# Refining an antibody against the UPF0223 protein BCAH187_A4080

The antibody Fv studied here covers the extended N-terminal loop of BCAH187_A4080, a UPF0223 protein from Bacillus cereus, along with part of the helix that follows and a patch on a later helix. This surface mixes aromatic and aliphatic side chains with acidic ones and exposed backbone.

Target sequence: MEYQYPLDYDWSNEEMVTIVKFYEAIEKAYEKGIVREELMGLYRRFKEIVPSKAEEKKIDKEFQEVSGYSIYRAIQKAKEIEEEKLVKM

Starting design: VH: QVQLVESGGGVVQPGRSLRLSCAASGFTFSSYTMHWVRQAPGKGLEWVAVISVPKDRTYSVDSVKGRFTISRDNSKNTLFLQMNSLRAEDTAVYYCAKEKGRFKSLGRMDVWGQGTTVTVSS VL: QSVLTQPPSVSAAPGQKVTISCSGSSSNIGILGVSWYQQLPGTAPKLLIYDNDKRPSGIPDRFSGSKSGTSTTLGITGLQTGDEADYYCGTFDVSLASGVFGGGTKLTVL

Numbering is sequential along each chain, and antibody residues are labelled heavy or light. At the start, the light chain meets the target's first few residues and the helix from N13 to V20. CDR-H2 lies along target Y9 to N13, while CDR-H3 reaches from target P6 and L7 across to E55, I59 and E62.

Every structure and outcome below is computed, so treat each as a plausible estimate rather than a measurement.

## Trial 1: light F92V

Relative to the starting design, light F92V is predicted to bind far worse. The phenylalanine in CDR-L3 rests against target Y9 and M16, whereas the valine variant yields no reliable model of the complex. Valine is hydrophobic too, but is presumably too short to fill the ring's space. The starting design remains the current lead.

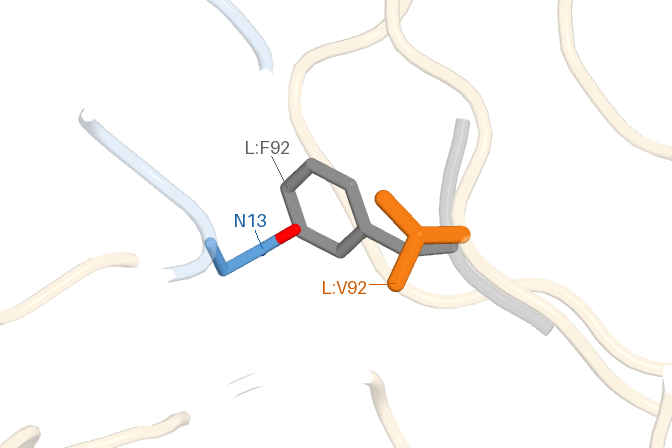
Light F92V near target N13, with the old binder overlaid on the new pose, the old side chain gray, the new one orange and the target blue. The close-ups each come from a single predicted structure, whose polar contacts are dashed; the text counts only contacts that most of the models share.

## Trial 2: heavy T33V, F103T, L106P and light A97S

The variant with heavy T33V, F103T and L106P plus light A97S is predicted to bind more strongly than the current lead. Heavy V33 in CDR-H1 still touches target Y9, and heavy T103 in CDR-H3 still touches target E62. Heavy P106 keeps target L7 and Y9 but gives up D8 and M16. In CDR-L3, light S97 brings a hydroxyl group, and simple contact with target N13 becomes a hydrogen bond.

Elsewhere, heavy E99 gains a hydrogen bond to target Y9, heavy H35 loses touch with that tyrosine, and heavy S105 loses its backbone bond to target L7. This trial cannot credit any one replacement. All four carry forward.

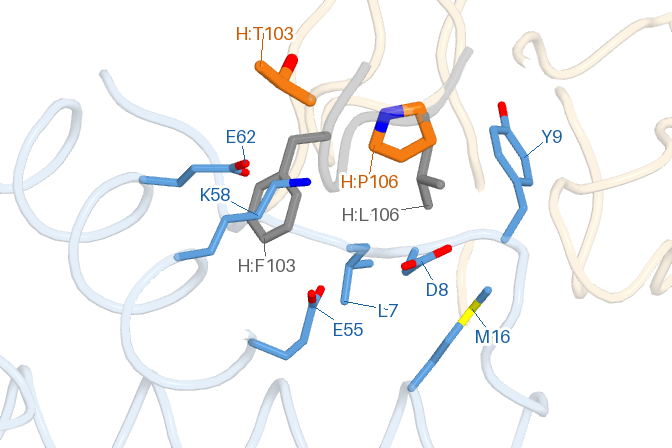
Heavy L106P and F103T with target L7, D8, Y9, M16, E55, K58 and E62.

## Trial 3: heavy S52G, K104F, P106L and light G33L

Given heavy S52G, K104F and P106L plus light G33L, predicted binding drops sharply. In the current lead, heavy S52 hydrogen-bonds to target D10, heavy K104 forms salt bridges with target D8 and E55, and heavy P106 touches target L7 and Y9. Light G33 in CDR-L1 only grazes target Q4. The variant cannot be placed with confidence, so the cause is unresolved and the set is discarded.

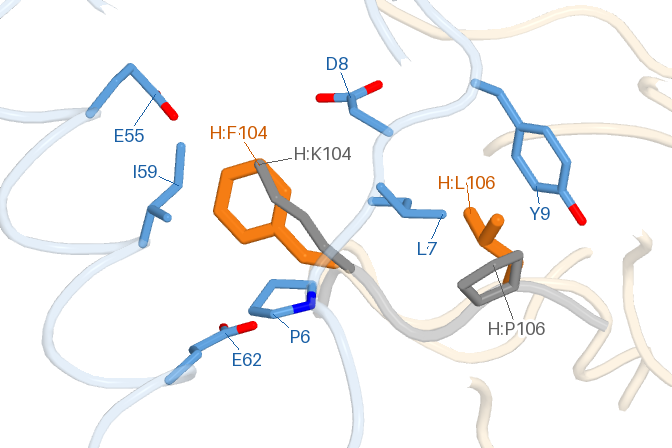
Heavy K104F and P106L with target P6 to Y9, E55, I59 and E62.

## Trial 4: heavy K55H, R57W and light G30L, V94Q

Here is the takeaway for heavy K55H and R57W with light G30L and V94Q: modelled binding deteriorates greatly. Heavy K55 and R57 in CDR-H2 both hydrogen-bond to target D10, and the arginine also lies along W11 and S12. Light G30 skims target M1, while light V94 touches target V17 and bonds to N13 through its backbone.

No dependable pose emerges for the variant. Removing two basic residues beside an acidic loop may hurt, although the four effects cannot be separated. None is kept.

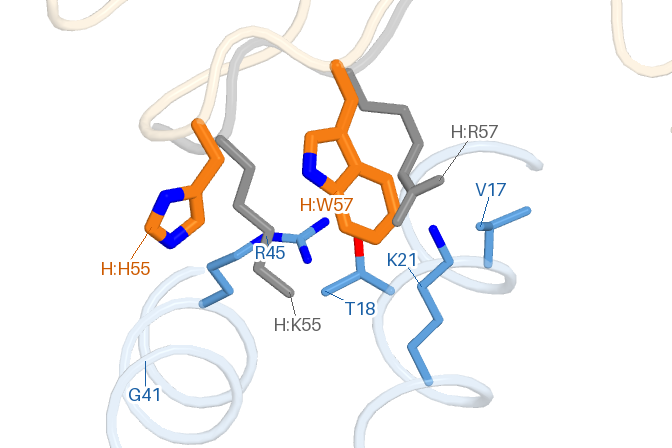
Heavy R57W and K55H, with the old binder overlaid on the new pose and target V17, T18, K21, G41 and R45 drawn.

## Trial 5: heavy V53T

Relative to the current lead, heavy V53T is expected to bind about the same. This CDR-H2 valine just brushes target D8 and D10, and the similarly shaped threonine brushes only D10. Heavy E99 loses its hold on target Y9, while heavy Y59 gains contact with target Y9 and S12. A conservative swap at the rim seems to matter little, and valine stays.

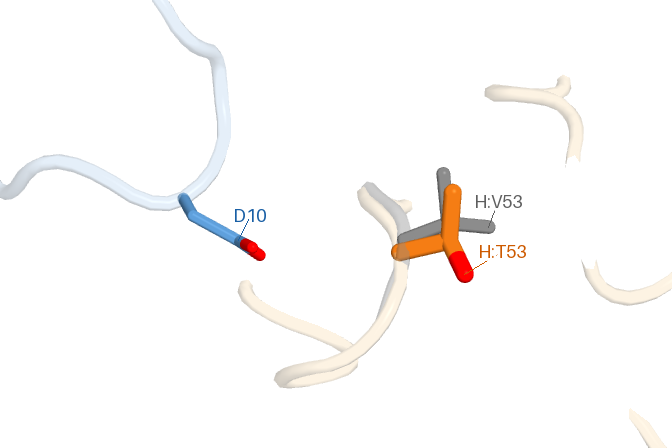
Heavy V53T beside target D10.

## Trial 6: heavy K104N, P106Y, G107M and light G33L

The variant with heavy K104N, P106Y and G107M plus light G33L is expected to bind much more weakly than the current lead. It removes the charge paired with target D8 and E55. It also adds bulk where heavy P106 meets target L7 and Y9, where the heavy G107 backbone bonds to Y9, and where light G33 approaches target Q4. Crowding is plausible, but without a trustworthy structure no single replacement can be blamed. The current lead stands.

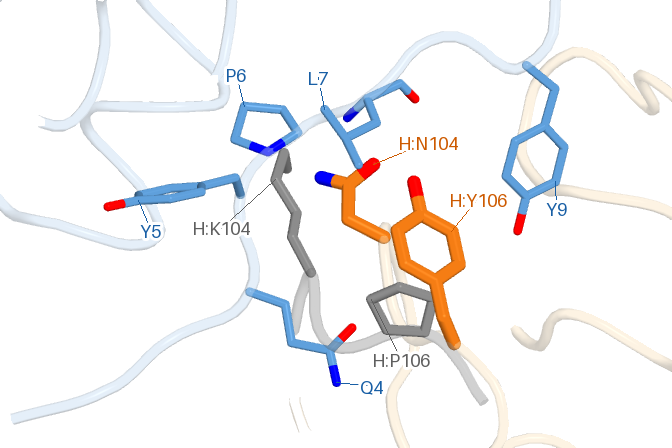
Heavy K104N and P106Y, with the old binder overlaid on the new pose and target Q4 to L7 and Y9 drawn.

## Trial 7: heavy P54R

Given heavy P54R, computed binding drops. The CDR-H2 proline hardly reaches target D10, whereas arginine forms salt bridges with target D8 and D10 and a backbone hydrogen bond to D10. Meanwhile, heavy K104 loses its backbone bond to target E62.

The new contacts look favorable and do not explain the result. Proline restricts backbone motion, so it may help by shaping the loop. It is retained.

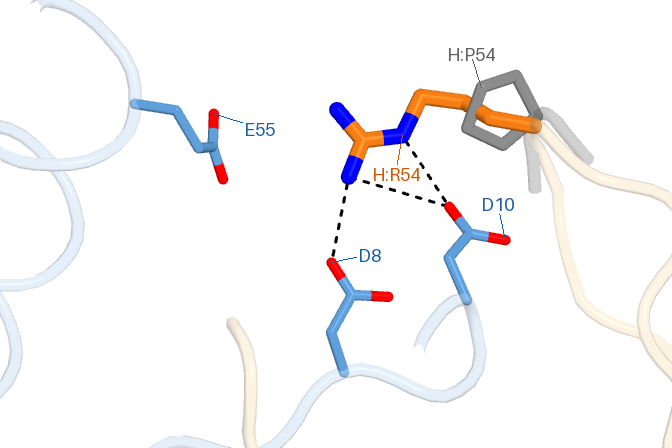
Heavy P54R with target D8, D10 and E55.

## Trial 8: heavy T103F

The takeaway for heavy T103F is that predicted binding deteriorates badly. Threonine touches target E62, while the restored phenylalanine lies against target D8, E55, K58 and I59. Heavy R102 gains salt bridges to target D8 and D10, but heavy E99 leaves target Y9 and heavy R57 no longer packs against D10.

The ring may push CDR-H3 into a less favorable arrangement despite its added contacts. Threonine stays, and this reversal suggests that it contributes to the gain in trial 2.

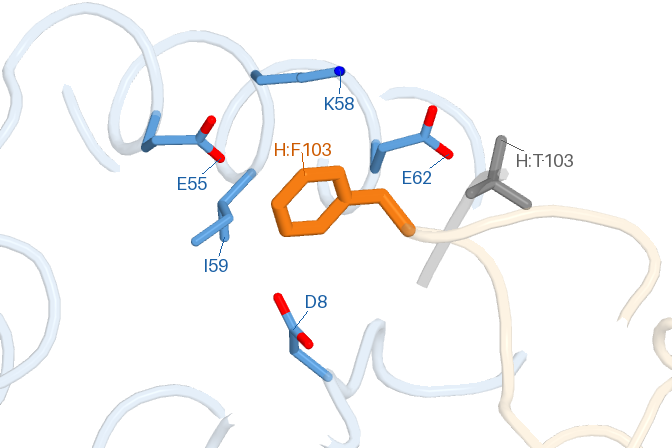
Heavy T103F with target D8, E55, K58, I59 and E62.

## Trial 9: heavy P106W

Relative to the current lead, heavy P106W is predicted to bind far worse. Proline sits against target L7 and Y9, and with tryptophan there is no convincing placement of the antibody. The site is hydrophobic, but the rigid double ring is likely too large for it. The replacement is dropped.

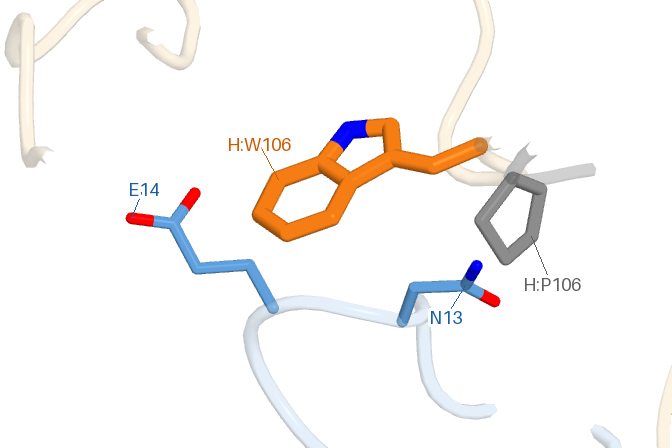
Heavy P106W, with the old binder overlaid on the new pose and target N13 and E14 drawn.

## Trial 10: heavy P106L

The heavy P106L variant is expected to show stronger binding than the current lead. The restored leucine keeps the contacts with target L7 and Y9 and adds D8. It probably fills this space better than proline while avoiding tryptophan's bulk.

Leucine carries forward. Trial 2 apparently succeeds in spite of its proline, which shows the value of testing the members of a group separately.

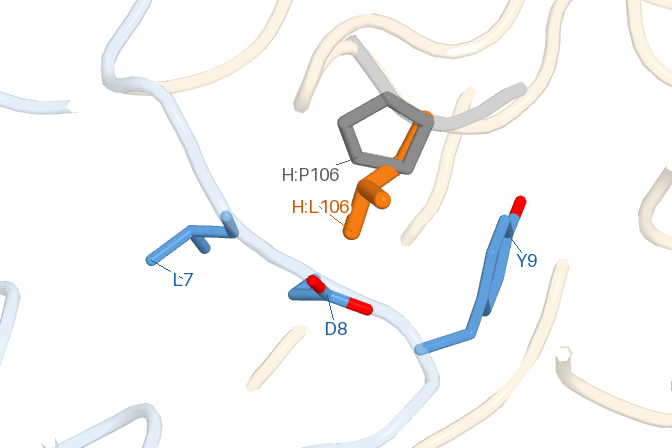
Heavy P106L with target L7, D8 and Y9.

## Trial 11: heavy K104W

With heavy K104W, modelled binding drops. The lysine runs past target P6, L7, D8, W11, I59 and E62, pairing its charge with D8 and E55. Tryptophan keeps those packing partners and the backbone bond to L7, and adds target K58, but forms no salt bridges.

Farther away, light N52 and V94 lose their hydrogen bonds to target Q4 and N13, and Q4 finds other partners. These shifts suggest that the large ring disturbs how the antibody sits. Lysine remains.

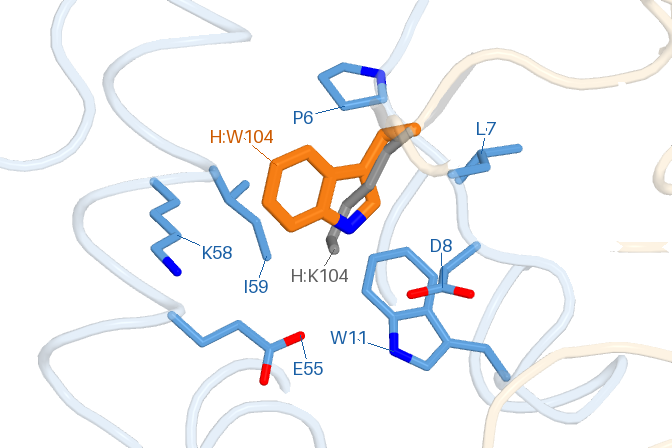
Heavy K104W with target P6, L7, D8, W11, E55, K58 and I59.

## Trial 12: heavy K104F

For heavy K104F, the prediction is that binding holds roughly steady. Phenylalanine also gives up the salt bridges, but it preserves the lysine's packing and its backbone bonds to both target L7 and E62, and it touches target K58. In this setting, the smaller ring's fit may offset the missing charge. The current lead keeps lysine.

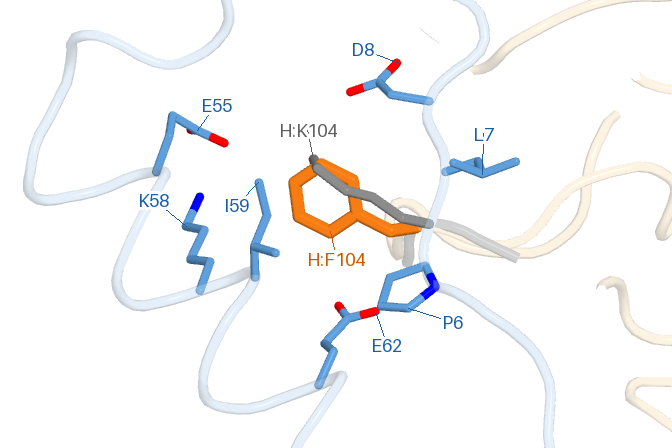
Heavy K104F with target P6, L7, D8, E55, K58, I59 and E62.

## Trial 13: light F92K

Compared with the current lead, light F92K is predicted to bind far worse. The ring that meets target Y9 and M16 gives way to a flexible, charged chain, and the pose becomes uncertain. Burying a charge there is likely costly. Together with the valine result, this suggests a need for a large nonpolar side chain, and phenylalanine stays.

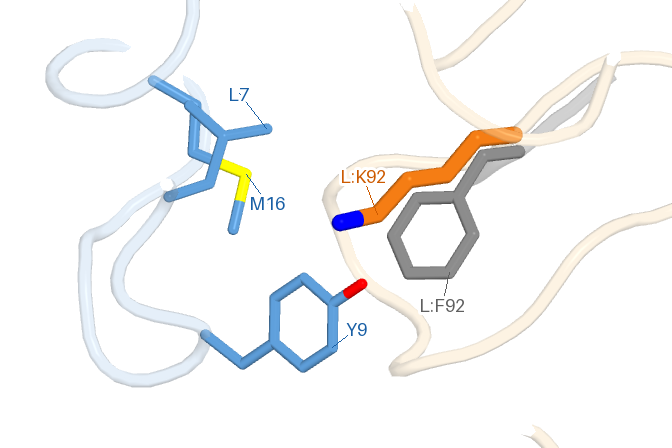
Light F92K, with the old binder overlaid on the new pose and target L7, Y9 and M16 drawn.

## Trial 14: heavy G107M

The heavy G107M variant is expected to bind more strongly than the current lead. Glycine and methionine both make a backbone hydrogen bond to target Y9. No new contact appears, while heavy L106 loses target D8 and light D51 loses target Q4, so the contacts leave the gain unexplained. Replacing a flexible glycine may steady CDR-H3. Methionine carries forward, despite belonging to the discarded set in trial 6.

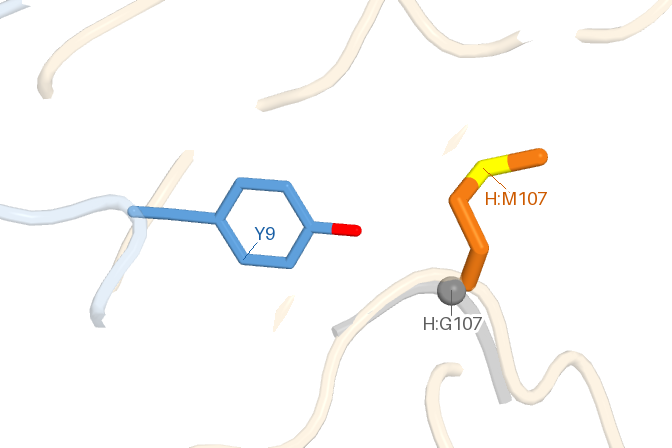
Heavy G107M beside target Y9.

## Trial 15: heavy K104F

Given heavy K104F, now alongside heavy M107, predicted binding falls steeply. Besides losing the salt bridges, the position now loses contact with target W11 and E62. CDR-H2 also shifts: heavy K55 loses its backbone bond to target D10, and heavy R57 leaves target S12 and pairs with E15.

The same replacement is about neutral with glycine at heavy 107, so the methionine-bearing loop may be less able to accommodate the ring. Lysine is retained.

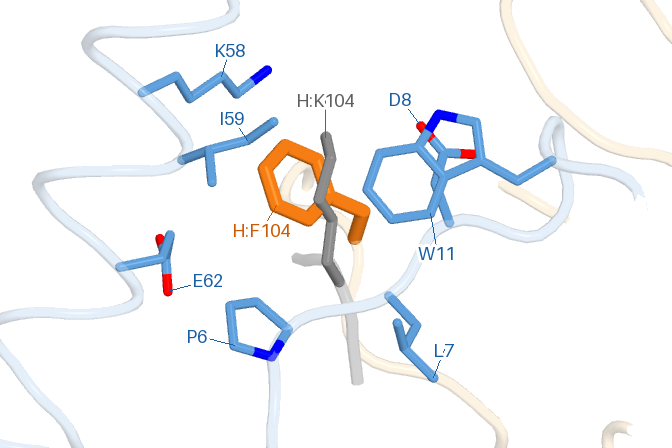
Heavy K104F with target P6, L7, D8, W11, K58, I59 and E62.

## Trial 16: heavy K55V

Here is the takeaway for heavy K55V: computed binding deteriorates severely. The lysine lies against target D10 and bonds to it through the backbone, while the valine variant has no credible pose. A short, branched side chain may distort this CDR-H2 turn, and it also removes positive charge near the aspartate. The replacement is rejected.

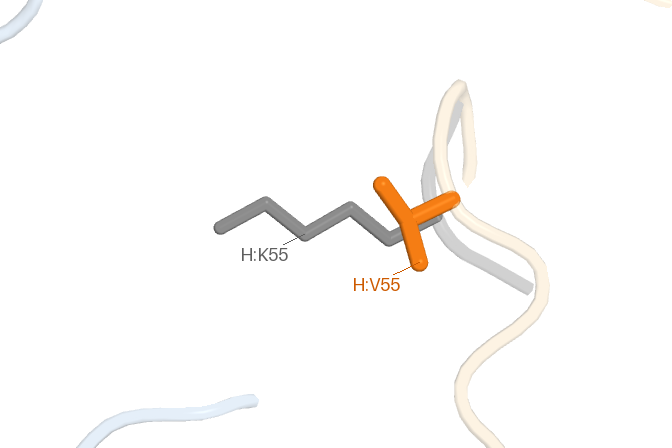
Heavy K55V, with the old binder overlaid on the new pose and no target residue close enough to draw.

## Trial 17: heavy K55R

Relative to the current lead, heavy K55R is expected to bind about the same. Arginine preserves the lysine's contacts with target D10, adding a salt bridge and a hydrogen bond to that residue's backbone. The extra bonds bring no clear benefit, perhaps because they compete with water. Either long, basic residue seems to suit the position, and lysine stays.

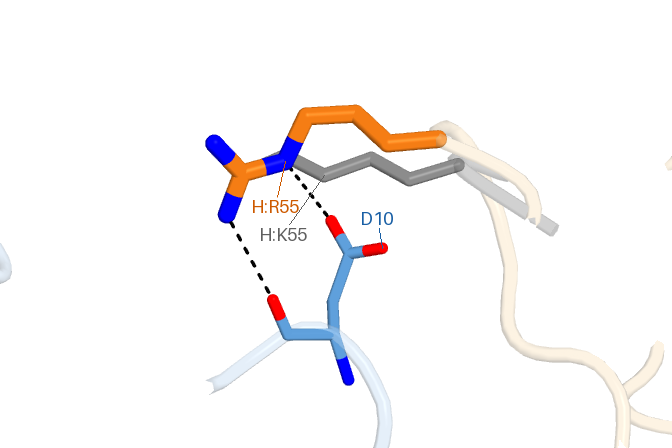
Heavy K55R beside target D10.

## The best design and what this target favors

The best design comes from trial 14. It differs from the start by heavy T33V, F103T and G107M and light A97S. Its interface is modelled with confidence, and it is predicted to bind far better than the starting design.

Final design: VH: QVQLVESGGGVVQPGRSLRLSCAASGFTFSSYVMHWVRQAPGKGLEWVAVISVPKDRTYSVDSVKGRFTISRDNSKNTLFLQMNSLRAEDTAVYYCAKEKGRTKSLMRMDVWGQGTTVTVSS VL: QSVLTQPPSVSAAPGQKVTISCSGSSSNIGILGVSWYQQLPGTAPKLLIYDNDKRPSGIPDRFSGSKSGTSTTLGITGLQTGDEADYYCGTFDVSLSSGVFGGGTKLTVL

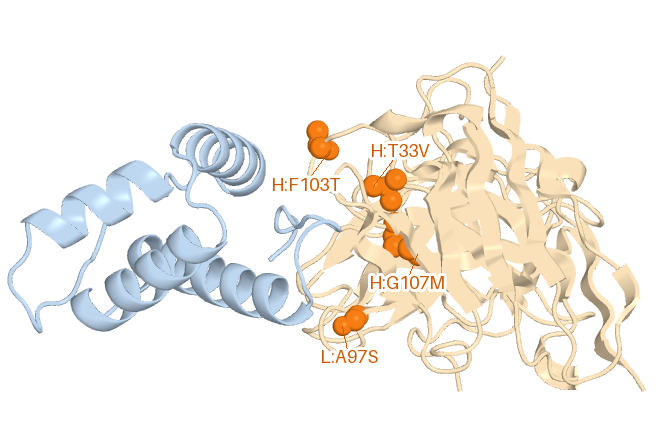
The whole final complex, with the target pale blue, the binder pale orange and side chains that differ from the start as orange spheres.

The predictions favor a binder that surrounds target Y9 and hydrogen-bonds to the loop backbone on either side. That means a large nonpolar ring at light 92 against target Y9 and M16, and leucine at heavy 106 against target L7 and Y9. Lysine is the most dependable choice at heavy 104, where it combines packing with salt bridges to target D8 and E55. Beside target D10, the models favor lysine or arginine at heavy 55 and proline at heavy 54.

They also prefer threonine to phenylalanine at heavy 103 and methionine to glycine at heavy 107, possibly for loop shape. Heavy V33 and light S97 fit the modelled interface, though neither is tested alone.

The predictions argue against small or charged residues at light 92, tryptophan at heavy 104 or 106, valine at heavy 55, and giving up heavy P54 for extra salt bridges.